# Designing a minibinder for an Arm DNA-binding domain-containing protein

Our target is an Arm DNA-binding domain-containing protein from Bacteroidaceae.

Target sequence: MKSTFSVIYYLKRQVVKKDGTVPVMGRITVDGSQTQFSCKLTVDPKLWDTKGGRVTGRSTAALETNRMLDKMRVRINKHYQEIMERDNS

Starting binder: GLKKILKKLQEFAIILMYLDEIKKIDEAVKAGKSKKEVRKTMKREAETLYKEYKDSGDDSFDVDMFLKAAEAHYDEAVKELEEEKKNQ

A model of the two together, with the target as the first chain:
């Protein structure tokens, strides 16, 4: 059927930390409904790719941040599939 | 239904984001601590996190959602430990 699931990342630009970085938020969408969560990550807003939902550049920090974001999306997706299997009573 | 699924996914995402704090639950379960003891510990952790966020001007930390996620993790950890004991 037409079940949809996505995780995207965006910046909470209203909040700027003392070091100039901005918090990263996640948004989970299931079938047109959504919820948000804090990623417990901050990034340099100058390096953020809004369309891609990731940090640009090839620094170690950028690569590690992007690896964490990708890993989180995969794990949340896996958990969604587990809920659908378990919670279909 | 759909609201329940979203809430569970949000709780899971919180667990992933606050793994250092949540790991204490795994240790507590192995030590035989009760759900009440774990809730008290996690409440203290949540208050510390709330203060850190507030002091930085970041209002995105949701204490209630953190505690719900922690309690859900406790329940899963207990279930897993009980299953391990049956396989011994």

Every structure and binding outcome here comes from computation, with no experimental measurement behind it.

## Round 1: Q10E and Y53F

Upon substituting Q10E and Y53F, the complex is predicted to form less readily. In the parent, our starting design, Q10 on the first helix hydrogen-bonds to the target's T35 and the backbone of Q36, while Y53 on the third helix only grazes target S38 and K40. Glutamate cannot donate hydrogen bonds as glutamine does, which may matter. But the variant has no reliable placement, and we cannot separate the two substitutions. We keep the parent.

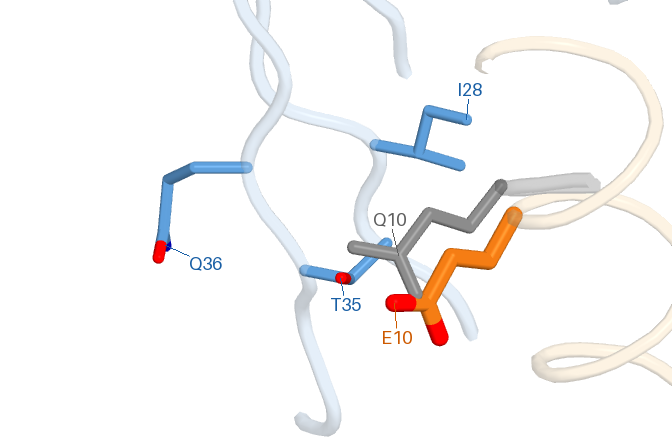
Q10E beside target I28, T35 and Q36, with the old side chain gray, the new one orange and target residues blue. In every panel, a dashed line is a polar contact in that particular model; a bond that most other predictions lack is treated as absent in the text.

## Round 2: Q10M, F12Y, L16K and Y18W

With Q10M, F12Y, L16K and Y18W, binding is expected to fall far below the parent's. Methionine cannot reproduce Q10's hydrogen bonds, and lysine brings positive charge to where L16 rests against the target's R75. The other two enlarge rings that already touch the target. With no trustworthy model of this complex, we cannot single out a cause, and we keep none of them.

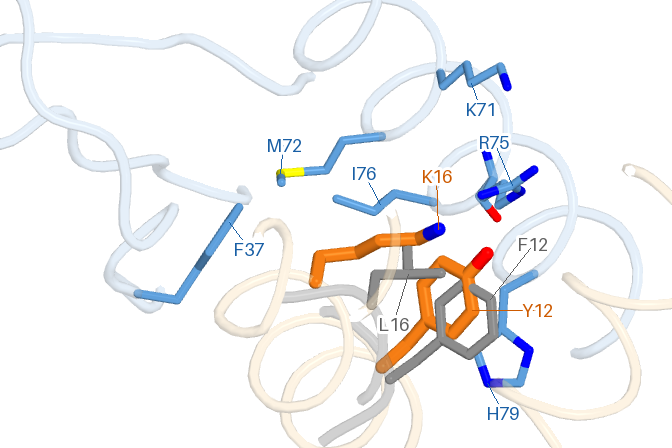
F12Y and L16K near target M72, R75, I76 and H79.

## Round 3: S60R

Once S60R is in the sequence, predicted affinity is lower. The binder's S60 sits in a loop, against the target's K12 and M25. The variant cannot be positioned with confidence, but a long, positive arginine plausibly crowds this spot and repels the lysine. The parent stays.

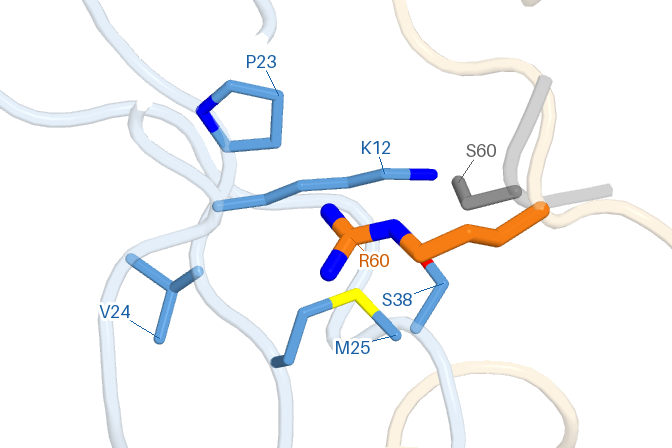
S60R, laid onto the parent's pose, near target K12, P23 and M25.

## Round 4: F12E, Y53F, S56K and G57A

As a result of F12E, Y53F, S56K and G57A, modelled affinity decreases. The parent's F12 lies against R75, I76 and H79 on a target helix, and glutamate gives up that broad ring. S56K puts a lysine where serine hydrogen-bonds to the target's K17. Either could hurt, while Y53 and G57 have only marginal contacts to lose. The binding geometry is unresolved, and we set all four aside.

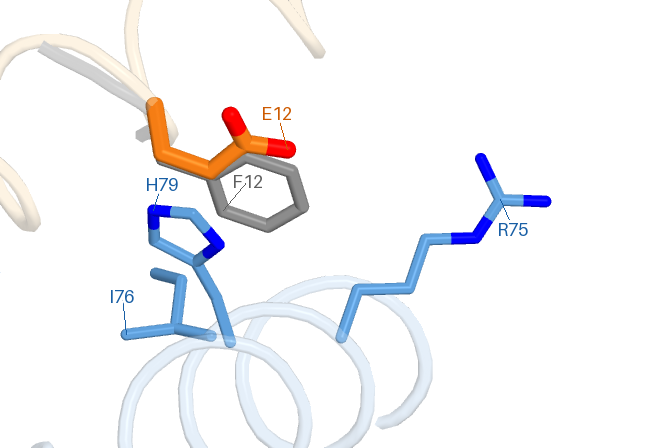
F12E facing target R75, I76 and H79.

## Round 5: F12R and E21R

Set F12R and E21R against the parent, and the prediction is worse. We again lose the ring at binder position 12, this time placing a positive charge beside the target's R75. We also reverse the charge of E21, which forms a salt bridge with target K40. Repulsion at either site is a reasonable guess, though we have no dependable pose to check. Neither goes forward.

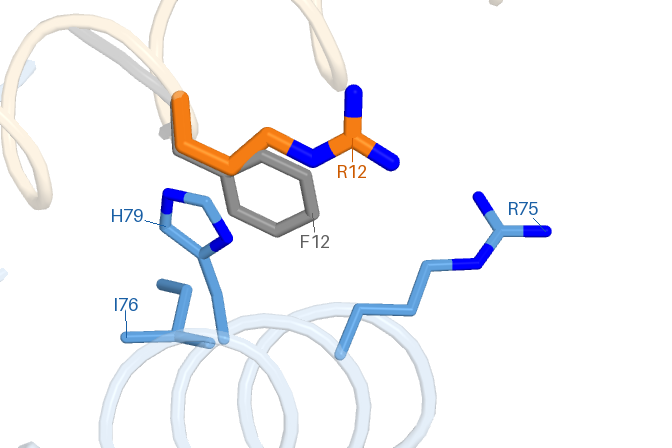
F12R beside target R75, I76 and H79.

## Round 6: I5V and E76Q

I5V and E76Q likely make the binder neither tighter nor looser. Valine still reaches the target's Y80 and I83, as isoleucine does, so a slightly smaller branched side chain seems sufficient. Binder position 76, on the fourth helix, has no lasting contact either way. The salt bridge from binder K8 to target D87 disappears without apparent cost. We stay with the parent.

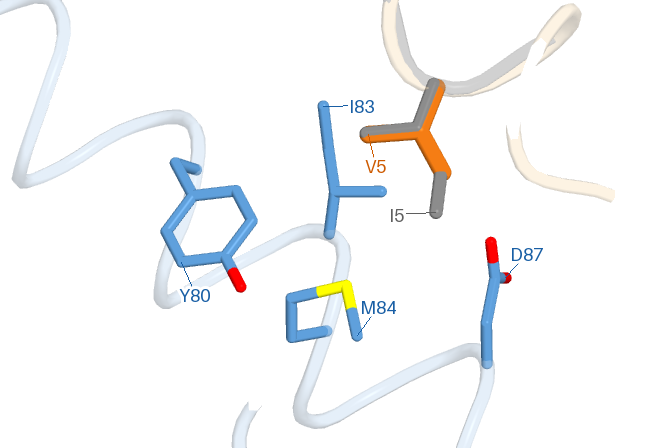
I5V near target Y80, I83, M84 and D87.

## Round 7: F12S and D58Y

Upon introducing F12S and D58Y, the modelled complex forms less readily. Serine is too small to cover the helical surface that F12 occupies. Meanwhile, the binder's D58 forms salt bridges with target K12 and K17, and tyrosine has no charge to offer them. Both losses could contribute, but the variant's placement is uncertain, and we drop the pair.

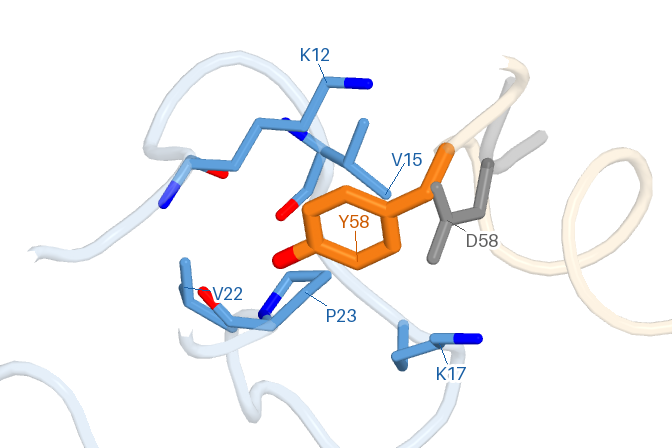
D58Y, laid onto the parent's pose, near target K12, V15 and K17.

## Round 8: Q10N

When we consider Q10N alone, binding is expected to decrease relative to the parent. Asparagine keeps the amide but is one carbon shorter. No convincing pose emerges, so we can only infer that it falls short of the target's T35 and Q36 backbone. Taken with the glutamate and methionine variants, this suggests that both reach and hydrogen-bonding pattern matter. Q10 stays.

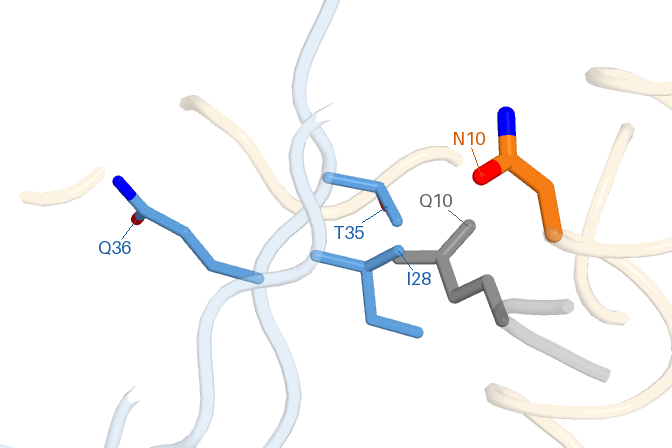
Q10N beside target I28, T35 and Q36.

## Round 9: S60T

Once S60T is in place, predicted affinity is much higher. Serine touches the target's K12 and M25, whereas threonine settles against P23 and M25. Its extra methyl group probably fills a small nonpolar space that cannot accommodate arginine.

Other contacts shift too. Binder M17 now meets target K40, and new backbone hydrogen bonds link that pair and join binder D55 to target K18. The binder loses its I5 contact with target I83 and the salt bridges from K8 and E21. This variant becomes the parent.

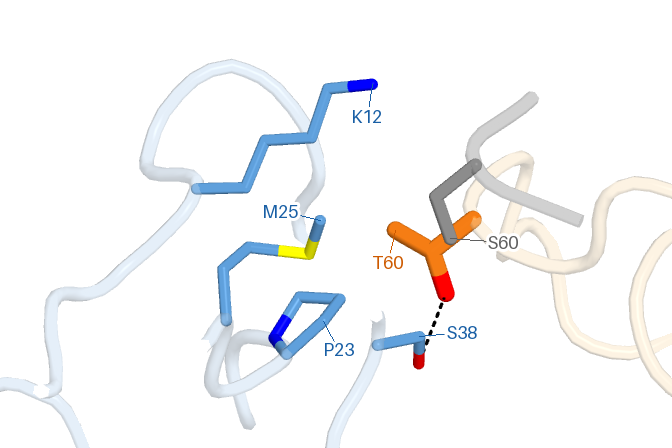
S60T among target K12, P23, M25 and S38.

## Round 10: F12Y

With F12Y alone, computed affinity holds. Tyrosine lies against the same target residues as phenylalanine, R75, I76 and H79. The ring appears to do the work, with the hydroxyl tolerated, so this substitution is an unlikely culprit in round 2. We keep the S60T parent.

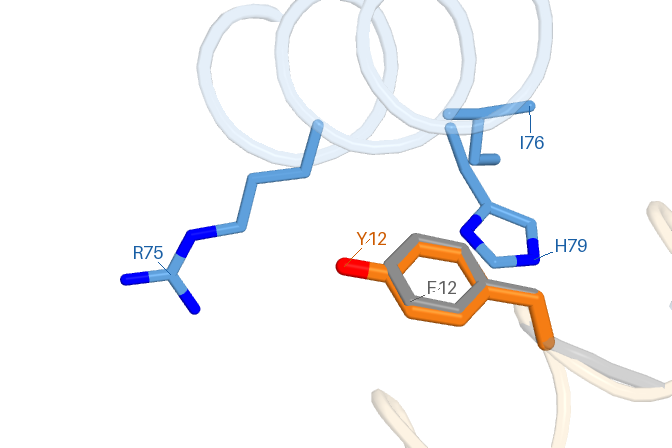
F12Y against target R75, I76 and H79.

## Round 11: F12Y and M17A

Compared with the parent, F12Y plus M17A is predicted to bind better. Y12 keeps the ring's contacts, and since F12Y alone is neutral, the gain points to M17A, at least alongside tyrosine.

Notice that this position now touches less of the target. Methionine, at the end of the first helix, reaches C39, K40 and M72, while alanine meets only C39 and lacks the backbone hydrogen bond to K40. However, the binder's E21 regains its salt bridge with K40. Perhaps removing bulk lets this region seat more comfortably. Both substitutions go forward.

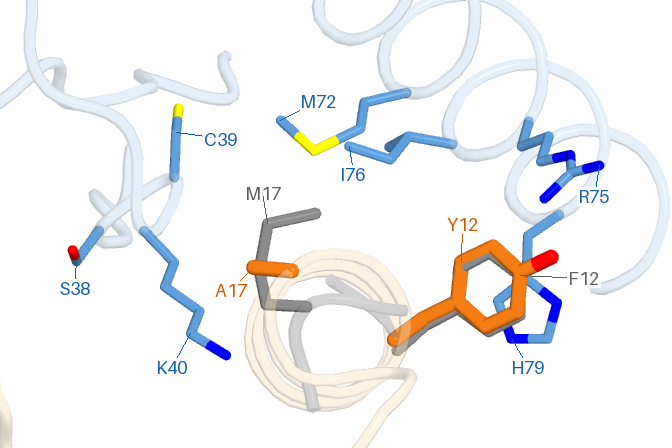
M17A and F12Y with target C39, K40, M72, R75, I76 and H79.

## Round 12: Y53M and D55E

Y53M and D55E likely make a looser binder. On the third helix, position 53 loses its faint contact with target K40, and position 55 goes from brushing target K18 to a backbone hydrogen bond with it. Binder T60 gains a hydrogen bond to target S38, while D58 leaves target V15. These mixed changes do not explain the decline. The parent stands.

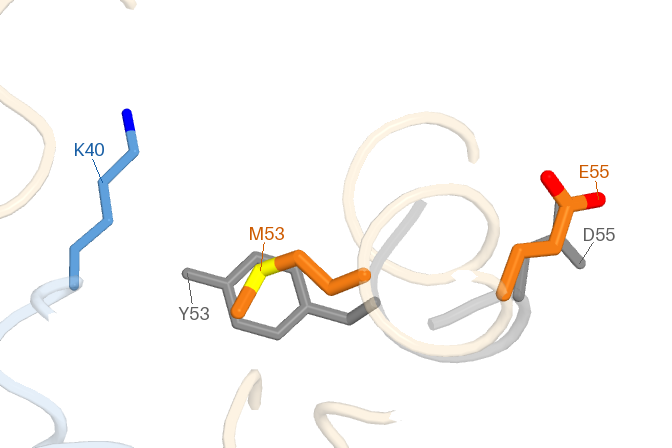
D55E and Y53M, shown with target K40.

## Round 13: I5L and A13G

Upon substituting I5L and A13G, the complex is predicted to form far less readily. The parent's I5 touches target Y80, and A13 tucks against target F37 and I76. Glycine removes that methyl group and tends to destabilize helices, making it a natural suspect. Still, leucine changes the shape at position 5, and without a reliable pose we cannot clear it. We discard both.

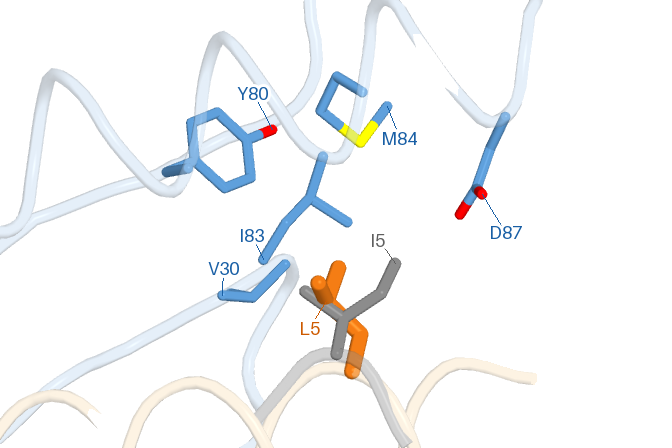
I5L near target V30, Y80, I83 and M84.

## Round 14: L2Y and I5K

For the L2Y and I5K variant, binding is expected to drop sharply relative to the parent. L2 lies against target V30 and S33, and I5 against target Y80. A bulky ring at the first site or a charge at the second could disrupt this largely nonpolar contact. The model leaves the arrangement in doubt, and neither substitution is retained.

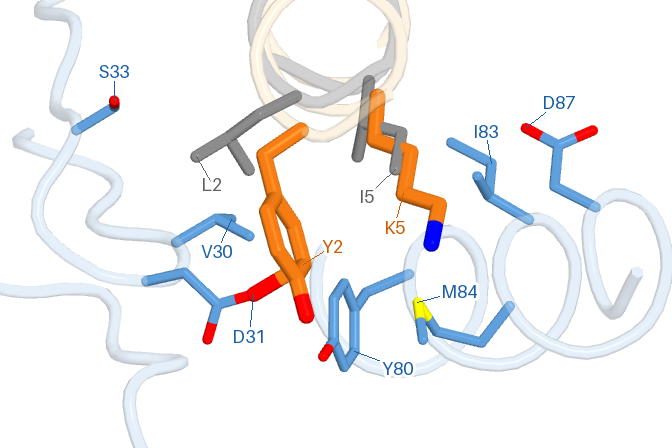
I5K and L2Y near target V30, S33, Y80 and I83.

## Round 15: Y18F and Y53K

Once Y18F and Y53K are in the sequence, modelled affinity is much lower. Y18, in the loop after the first helix, rests on target K40, but phenylalanine only skims it, and K53 makes no consistent contact. Binder A17 gains contact with K40, yet E21 loses its salt bridge there, and D58 loses its packing against target V15 and K17. A new lysine near K40 may be repulsive, or Y53 may support the binder's own fold. We keep the parent.

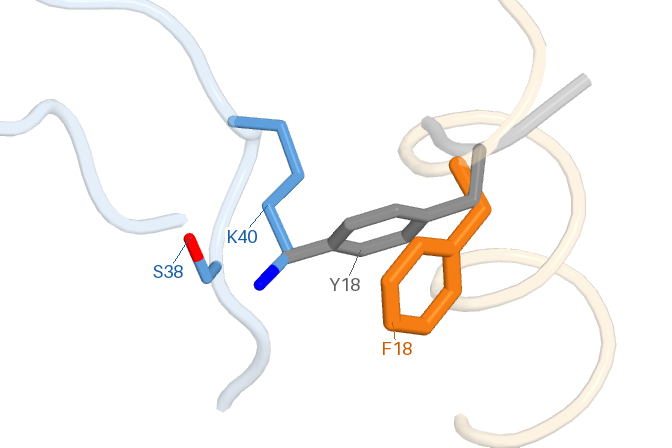
Y18F beside target S38 and K40.

## Round 16: L2A and Y18F

With L2A and Y18F, predicted affinity holds. Alanine keeps the contact with target V30 but loses S33, while binder L6 picks up target I28 and T29, perhaps compensating. F18 rests on target K40 just as tyrosine does. That tolerance makes Y53K the likelier source of the previous round's drop. The parent is unchanged.

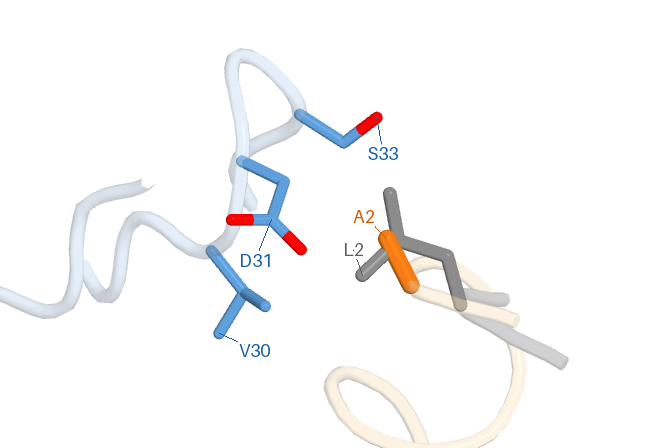
L2A near target V30, D31 and S33.

## Round 17: Y12S and T60N

Measure Y12S and T60N against the parent, and the computed outcome is far worse. Serine removes the ring that covers target R75, I76 and H79. Asparagine replaces threonine's compact, branched side chain with a polar amide beside target P23 and M25. Either loss fits what we have seen, but no credible pose is available to distinguish them. Y12 and T60 stay.

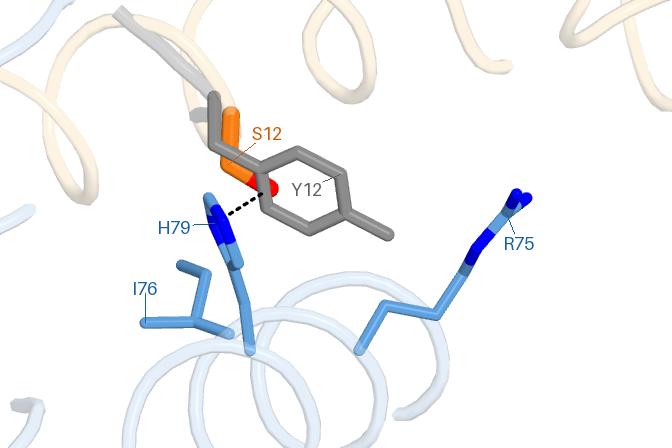
Y12S facing target R75, I76 and H79.

## Round 18: T41I and A46G

T41I and A46G likely make a tighter binder. Both sit on the third helix, and neither position has a sustained contact with the target, before or after. Elsewhere, binder Y18 gains a hydrogen bond to target S38, and T60 now also touches target K12. A subtle repositioning within the binder is possible, but the effect looks indirect and we cannot assign it to either substitution. The pair enters the parent.

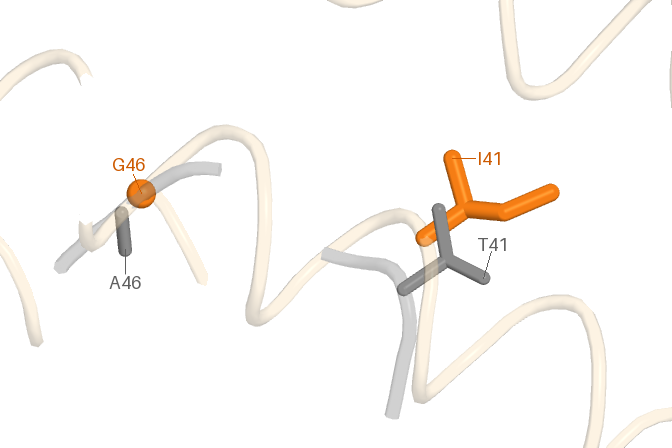
T41I and A46G, with no target residue close enough to be drawn.

## Round 19: I15T, Y18F, L19G and E84A

Upon introducing I15T, Y18F, L19G and E84A, the complex is predicted to form more readily. Only position 18 is in steady contact with the target. Tyrosine hydrogen-bonds to S38 and lies against K40, whereas phenylalanine nestles against both, so that hydrogen bond appears dispensable. The contacts do not tell us which substitution supplies the gain. We carry all four forward.

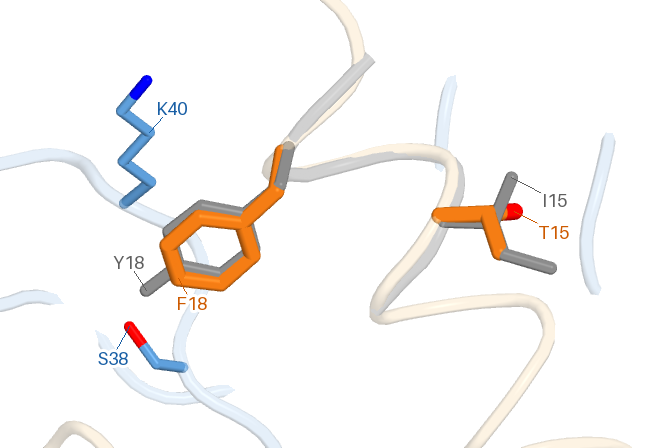
Y18F and I15T, shown with target S38 and K40.

## What this target wants from a binder

The round 19 design is our overall best, predicted to bind far better than the start, with a confidently modelled interface. It carries F12Y, I15T, M17A, Y18F, L19G, T41I, A46G, S60T and E84A.

Final binder: GLKKILKKLQEYAITLAFGDEIKKIDEAVKAGKSKKEVRKIMKREGETLYKEYKDSGDDTFDVDMFLKAAEAHYDEAVKELEEAKKNQ

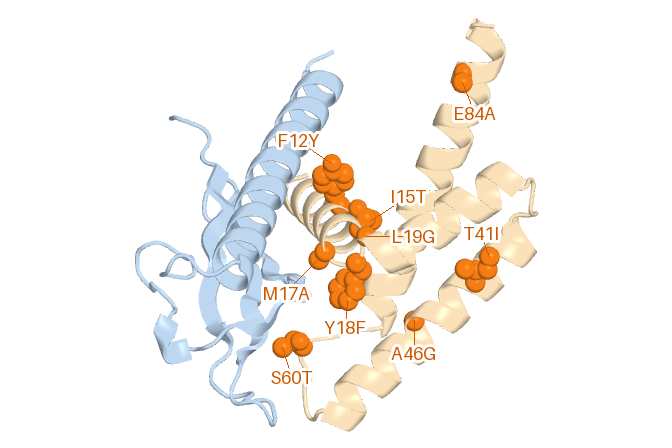
The whole final complex, with the target pale blue, the binder pale orange and side chains that differ from the start as orange spheres.

The predictions favor a largely nonpolar face on the binder's first helix. L6 and L9, never varied here, span target residues including I28, V30, Y80 and I83, and L16 meets target M72 and R75. Positions 2 and 5 suit aliphatic side chains and tolerate alanine and valine, respectively. Position 12 favors phenylalanine or tyrosine against target R75, I76 and H79. Alanine suits positions 13 and 17, beside target F37 and C39, while glutamine at 10 has the reach to hydrogen-bond with target T35 and Q36.

Beyond that helix, the models favor an aromatic ring at 18 and acidic residues at 21, 58 and 59, facing the target's K40, K17 and K12, respectively. The clearest single gain comes from threonine at 60, against target P23 and M25.

The predictions argue against shortening Q10 or putting arginine at 60. More tentatively, because these substitutions come in groups, they disfavor losing the ring at 12, glycine at 13, replacing Y53, and adding positive charge near the target's lysines or R75. Positions away from the interface also deserve attention, since changing them can improve predicted binding.